# Nanobody design against a Campylobacterales plasmid stabilization protein

Target sequence: MRIRRSSRFENELGEIIDYIAKDKKSAAKAFNRNLQSAIEKLIEHPSKGRLSEDGYRELVHKGYTVPYLIDDEVILILGIFNQNEWKQK

Starting nanobody, numbered sequentially rather than by an antibody scheme: EVQLQASGGGLVQPGGSLRLSCAASGIIGSIDAMSWYRQAPGKQREVVATILEDGFTVYQDSVEGRFTISRDMAKNTVYLQMNSLKPEDTAVYFCNAITAAGGVDTYWGQGTQVTVSS

The predicted pose of the binder on its target:
Amino acid sequence: MRIRRSSRFENELGEIIDYIAKDKKSAAKAFNRNLQSAIEKLIEHPSKGRLSEDGYRELVHKGYTVPYLIDDEVILILGIFNQNEWKQK
Amino acid sequence: EVQLQASGGGLVQPGGSLRLSCAASGIIGSIDAMSWYRQAPGKQREVVATILEDGFTVYQDSVEGRFTISRDMAKNTVYLQMNSLKPEDTAVYFCNAITAAGGVDTYWGQGTQVTVSS
Repeated sequence: MRIRRSSRFENELGEIIDYIAKDKKSAAKAFNRNLQSAIEKLIEHPSKGRLSEDGYRELVHKGYTVPYLIDDEVILILGIFNQNEWKQK
Repeated sequence: EVQLQASGGGLVQPGGSLRLSCAASGIIGSIDAMSWYRQAPGKQREVVATILEDGFTVYQDSVEGRFTISRDMAKNTVYLQMNSLKPEDTAVYFCNAITAAGGVDTYWGQGTQVTVSS
């Protein structure tokens, strides 16, 4: 199992980190490290994220949702967004 | 309205080739992932190949080296070139598209039948 992060994920994460850093830079660094650690744990537990009705999975971390796909031996990280802004079933 | 239309299926002998096409229309914004899935009778639908917006590709082990996923970004169209076809490749093939901006939207096309028999 390996992880591939999309360009969208990288861009959206950067915006979140910048937002947090406006308040406290140390909090932004801690957020990024903890988020990356949570994502890397998917290597051992790829089905940890909630399975959606549409077949993609969601990893929730500190109020953010990380949508991902499991495709054979690759975990495809598609983005990151604020879970509290919108809920869809 | 969003529509995904898969085409290019057919009947072919073992060792033959087919090229599937899936055109996506009506999707607002960029498509983050496009995939081909297949479902054989009595089996669960399985992913065959995926291509990300940045061109990264991944294949199911059983098709790697024989199938090639590609895309035309201008037409929002994904292709699956299937070479060295085997009877176990017989299935209905579906295309799928995912957008991930601010939330996830998933779109499925109608299937196209691929039959590989001697």

All structures and outcomes here are computed predictions, and nothing has been measured in the lab.

## CDR2 and CDR3 beside the target's acidic residues

The first candidate makes two edits to the starting nanobody: V to R at position 58 and T to K at position 106. Binder V58 rests against target D71 and V74, and T106 against target D54. The pair is expected to reduce affinity sharply. No reliable binding pose emerges, so contacts cannot explain the loss, though long, charged side chains may fit poorly even beside acids. The starting design remains the template, meaning the best design so far.

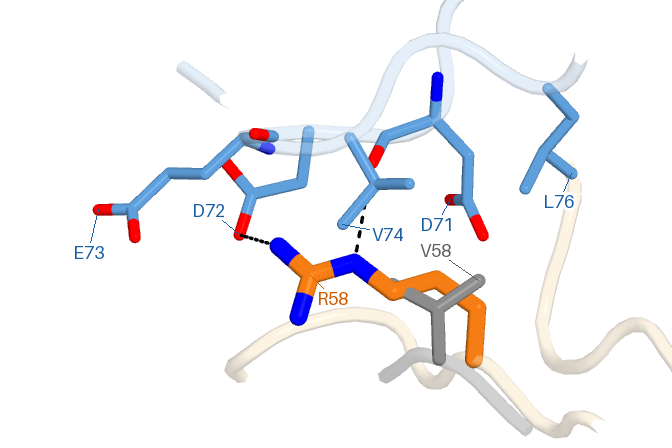
V to R at position 58, with the old side chain gray, the new one orange, and target D71, D72, E73, V74 and L76 blue. In every panel, a dashed line is a polar contact in that particular model; the discussion ignores those that don't recur across predictions.

## Around target R8

The edit A to R at position 101 replaces a CDR3 residue that only grazes target R8 and E12. It is expected to enhance affinity, and R101 joins the template. The new arginine lies against target R8, so added contact may outweigh the repulsion between their charges.

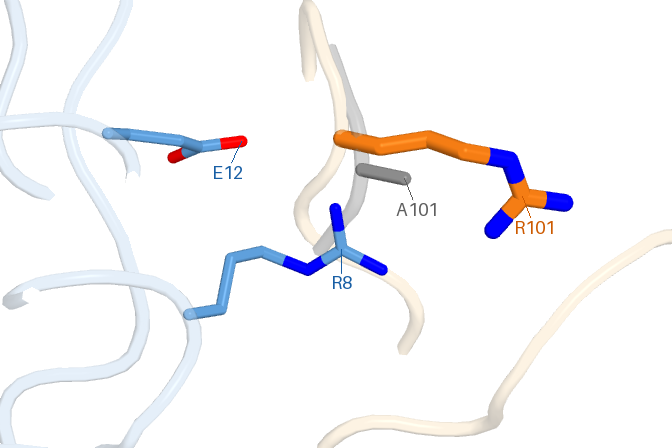
A to R at position 101, beside target R8 and E12.

Next come S to R at position 30 and D to E at position 105. Binder S30 hydrogen-bonds to target R8, while D105 forms a salt bridge with target K89. Predicted affinity hardly moves, and the template stays. R30 only brushes target R8 and E105 has no lasting contact, suggesting that neither original interaction matters much.

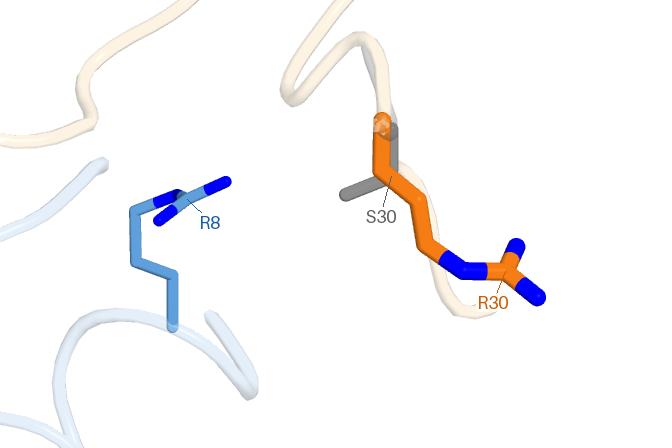
S to R at position 30, beside target R8.

## CDR2 at target R4 and CDR3 at target F81

One candidate combines D to L at position 54 with V to L at position 104. Binder D54 forms a salt bridge with target R4, and V104 sits against target Y56, P67 and F81. Affinity is expected to fall steeply. With no dependable pose, the cause is unclear: it could be the lost acid, crowding by L104, or both.

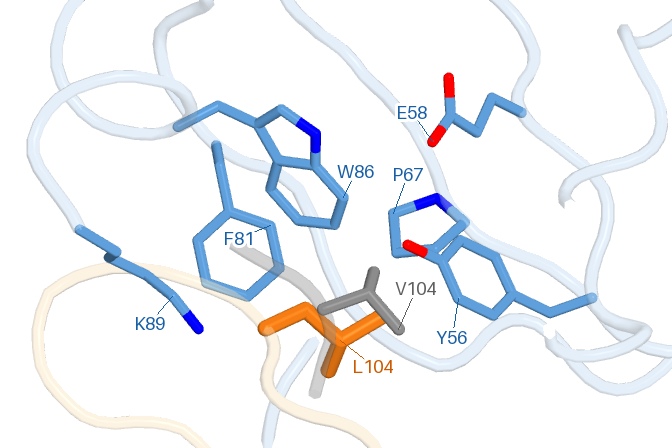
V to L at position 104, among target residues including Y56, P67 and F81.

The edits S to G at position 30 and D to N at position 54 alter the partners of target R8 and R4, respectively. They are expected to reduce affinity greatly. G30 only skims target R8, and N54 trades the salt bridge for faint contact with target R5, S6 and S7. Since S30 has already proved replaceable, the lost charge is the likelier cause, although glycine could also loosen CDR1.

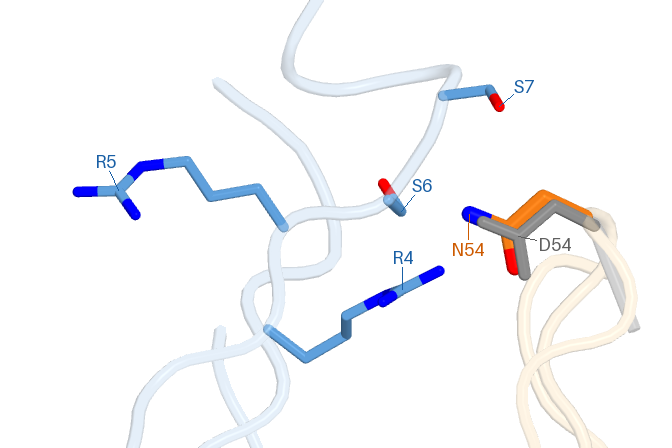
D to N at position 54, near target R4, R5, S6 and S7.

In CDR3, G to Y at position 103 accompanies T to I at position 106. Binder G103 lightly touches target F81 and W86, and T106 meets target D54. A large reduction in affinity is expected. Y103 reaches target K89 and I106 adds target Y56, but I98 loses target L78 and V104 loses target F81. The extra bulk may pull the loop off this hydrophobic surface.

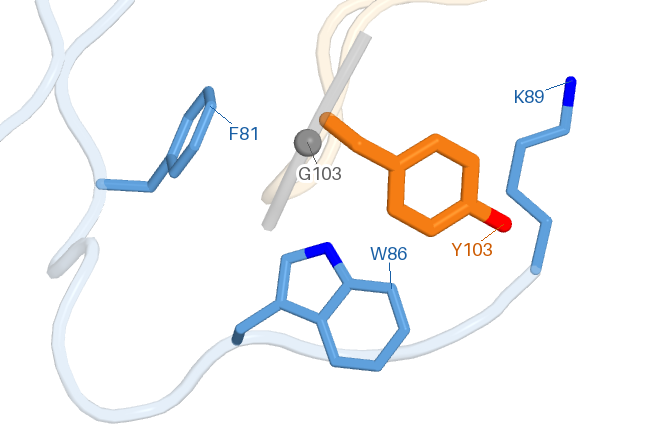
G to Y at position 103, near target F81, W86 and K89.

Another candidate pairs A to V at position 100 with T to A at position 106, where the old residues touch target L78 and D54, respectively. This is expected to enhance affinity, and both edits enter the template. V100 contacts target R8, P67, L78 and F81, with a backbone hydrogen bond to that arginine. A106 stays against target D54, which gains a hydrogen bond from binder W108. Target R8 loses its bond to binder S30 but also its close approach to the charge of R101. Valine may fill a hollow while alanine makes room for W108, though neither edit is tested alone.

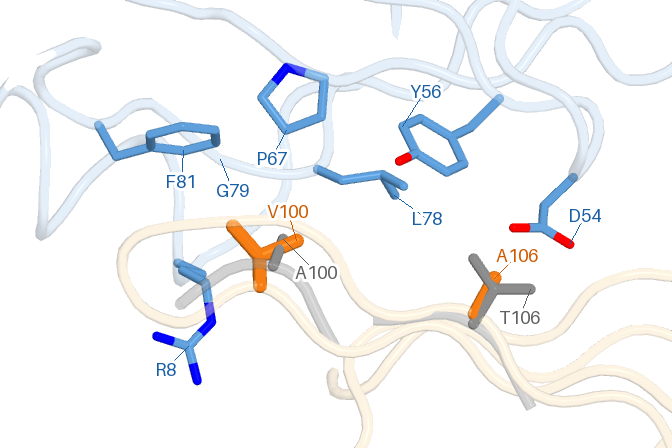
A to V at position 100 and T to A at position 106, with target residues including R8, D54, P67, L78 and F81.

The edit F to Q at position 56 comes with G to D at position 103. Binder F56 lies on target R4 and L76, while G103 grazes target F81. Together they are expected to reduce affinity substantially. Q56 hydrogen-bonds to the backbone of target R5, and D103 still scarcely meets target F81. Binder D54 leaves target R4 for S7, and V100 loses target L78. Removing the ring plausibly unseats CDR2, but replacing the flexible glycine may contribute.

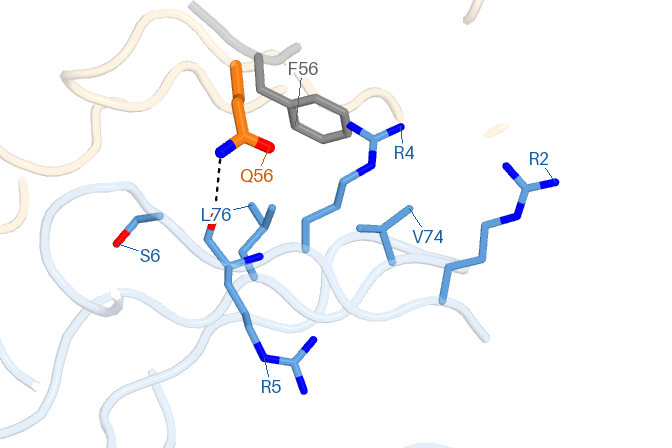
F to Q at position 56, near target residues including R4, R5 and L76.

## CDR1 and the CDR3 tip

The edits I to T at position 28 and G to S at position 29 affect CDR1 residues with no persistent target contact. Affinity is expected to stay about level, and the template is kept. The new residues do not engage the target either, which probably explains the tolerance.

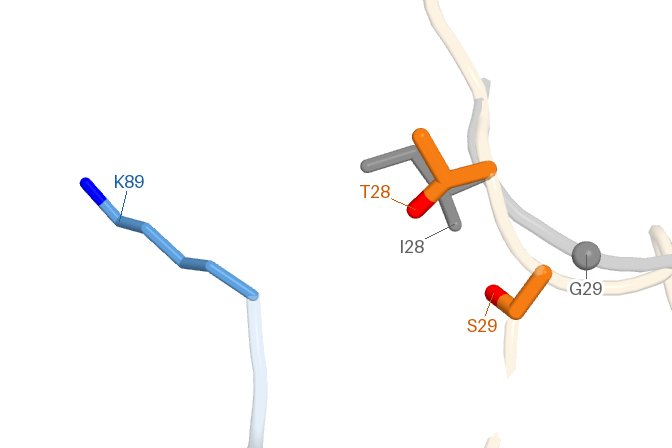
I to T at position 28 and G to S at position 29, with target K89.

In CDR3, G to S at position 103 is joined by V to Y at position 104. Binder G103 brushes target F81, and V104 nestles against target Y56, P67 and F81. Predicted affinity drops markedly. S103 skims target W86 and K89, while Y104 keeps valine's partners and adds a backbone hydrogen bond to target Y56. Some polar contacts appear elsewhere, but V100 loses target P67 and its bond to target R8. The larger side chains may displace the neighboring part of the loop.

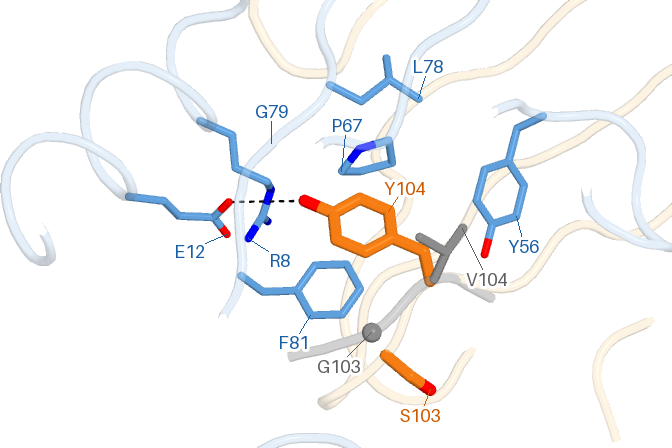
V to Y at position 104 and G to S at position 103, with target residues including R8, Y56, P67 and F81.

## CDR1 and CDR2 along target R4 to R8 and D71 to L76

A single edit, D to E at position 54, lengthens the acid that pairs with target R4. Little change in affinity is expected, so it is not adopted. E54 keeps the salt bridge, touches target S6 and S7, and hydrogen-bonds to the latter's backbone. Preserving the charge may be why it is tolerated.

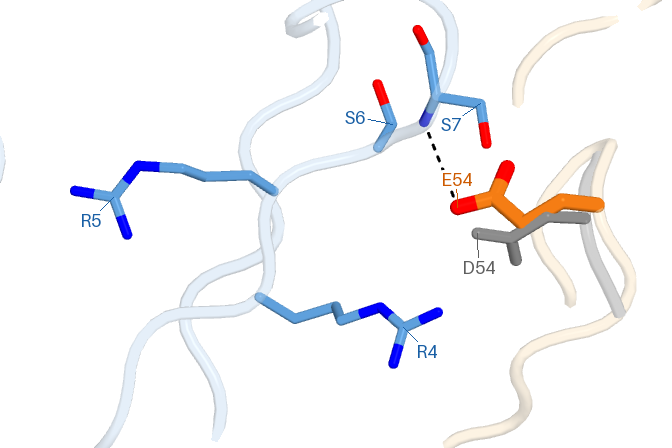
D to E at position 54, beside target R4, R5, S6 and S7.

The edit S to L at position 30 replaces a serine that now only grazes target R8. Expected affinity is essentially unchanged, and the template keeps serine. Leucine makes equally faint contact, consistent with a peripheral position.

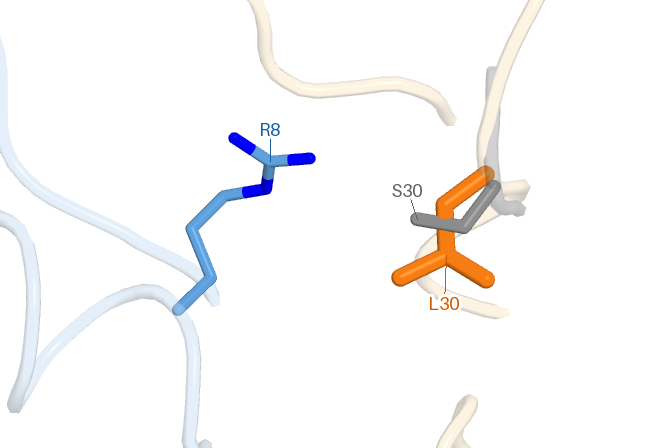
S to L at position 30, near target R8.

With F to I at position 56, a branched side chain replaces the ring lying on target R4 and L76. This is expected to reduce affinity. I56 retains only target R4, binder D54 again swaps its salt bridge for bonds to target S7, and V100 loses target L78. Hydrophobicity alone appears insufficient without the ring's reach.

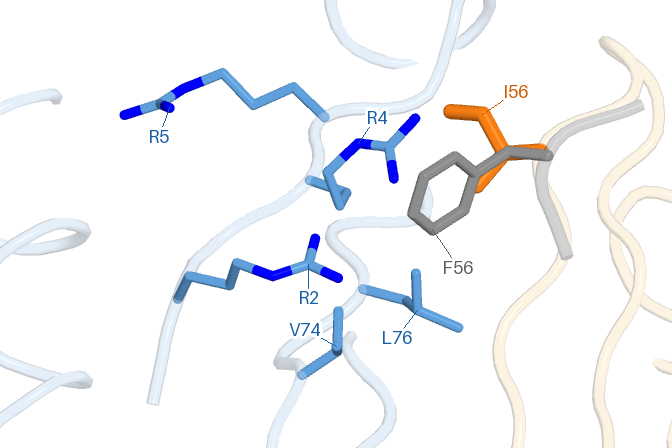
F to I at position 56, near target residues including R4, V74 and L76.

The next candidate combines D to E at position 54 with V to A at position 58. Binder D54 pairs with target R4, and V58 touches target D71 and V74. The combination is expected to enhance affinity and becomes the template. E54 engages target S6 and S7, this time without the salt bridge. A58 keeps valine's partners and adds target L76, F56 gains target V74, and D61 gains a backbone hydrogen bond to target D72. Because E54 alone is neutral, alanine probably makes the difference here, letting the surfaces settle closer.

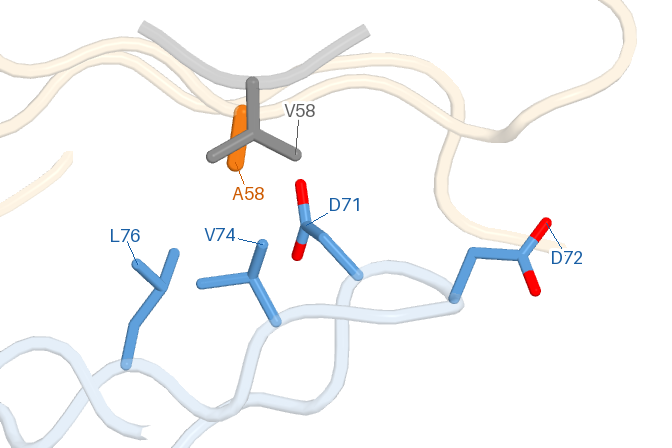
V to A at position 58, beside target D71, D72, V74 and L76.

## The target's C-terminal tail and the surface around its L78

The edits Y to R at position 59 and G to W at position 102 replace residues in light contact: Y59 with target D71 and D72, and G102 with target F81. They are expected to leave affinity much as it is, and neither is retained. R59 remains marginal, while W102 lies against target W86 and K89, suggesting that contact with this tail adds little.

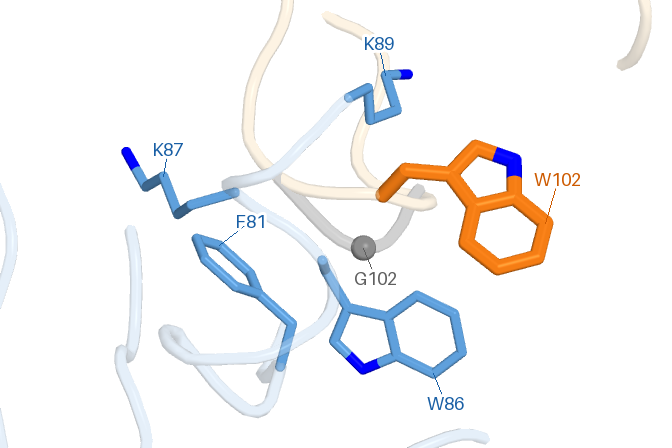
G to W at position 102, near target F81, W86, K87 and K89.

Another candidate has A to I at position 33 and E to D at position 54. Binder A33 skims target L78, while E54 touches target S6 and S7 and bonds to the latter's backbone. A steep reduction in affinity is expected. I33 presses on target L78 and binder D54 regains target R4, but A58 loses target L76, V100 loses target P67, and R101 nears the like charge of target R8. Since earlier templates tolerate aspartate, isoleucine may be wedging the surfaces apart, although it is not tested alone.

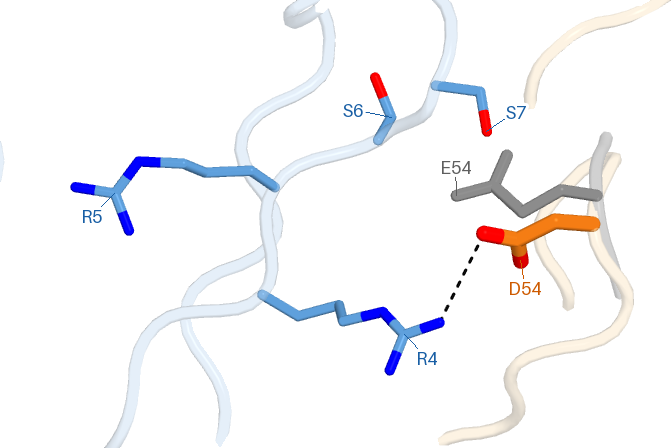
E to D at position 54, near target R4, R5, S6 and S7.

The edit S to Q at position 30 is paired with V to Y at position 100. Binder S30 grazes target R8, while V100 contacts target R8, P67, L78 and F81. This is expected to reduce affinity severely. Q30 has no stable contact, Y100 keeps only its packing and backbone bond with target R8, and I98 loses target Y56. Given the tolerance at position 30, the likely cause is that tyrosine is too large for valine's site.

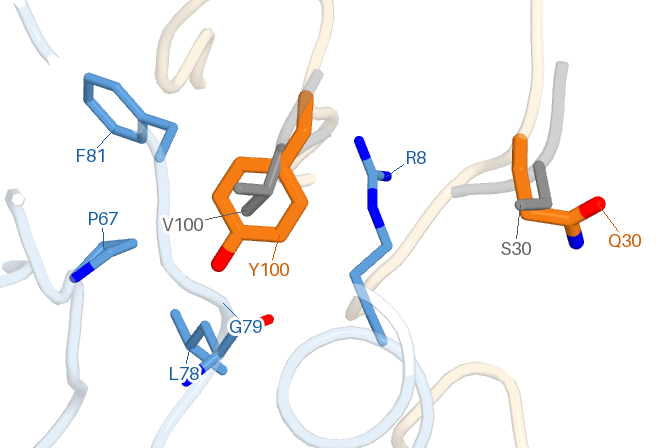
V to Y at position 100 and S to Q at position 30, with target R8, P67, L78, G79 and F81.

## The whole interface

The best design carries E54, A58, V100, R101 and A106. Together these edits are expected to enhance affinity greatly over the start, and the interface is predicted with confidence.

Final nanobody: EVQLQASGGGLVQPGGSLRLSCAASGIIGSIDAMSWYRQAPGKQREVVATILEEGFTAYQDSVEGRFTISRDMAKNTVYLQMNSLKPEDTAVYFCNAITVRGGVDAYWGQGTQVTVSS

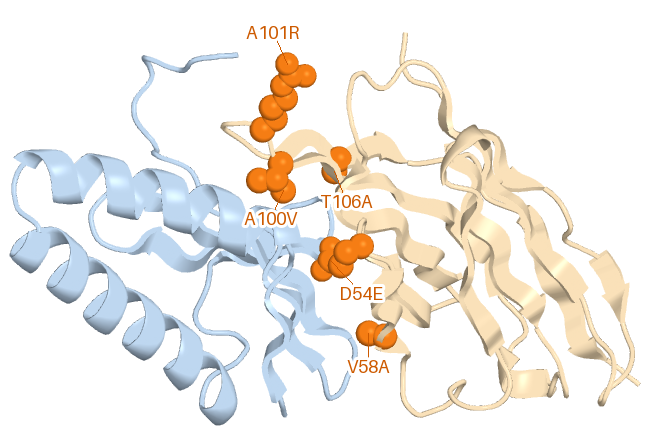
The final complex, with the target pale blue, the binder pale orange, and side chains that differ from the start as orange spheres.

The predictions favor medium-sized hydrophobic residues in CDR3, with I98, V100 and V104 covering target Y56, P67, L69, L78 and F81. They also favor D32 and R101 around target R8, and a small A106 beside W108 at target D54.

In CDR2, they favor an acid at position 54 near target R4 to S7, an aromatic F56 spanning target R4, V74 and L76, and a small A58. Binder T50 and L52 also cover target L76, while V47, T50 and D61 meet the target's D71 and D72 turn.

Binder positions 28 to 30, 59, 102 and 105 offer little predicted gain. The predictions disfavor removing the ring at position 56 and, on the evidence of paired edits, neutralizing 54, placing long positive residues at 58 and 106, replacing G103, or adding bulk beyond A33, V100 and V104.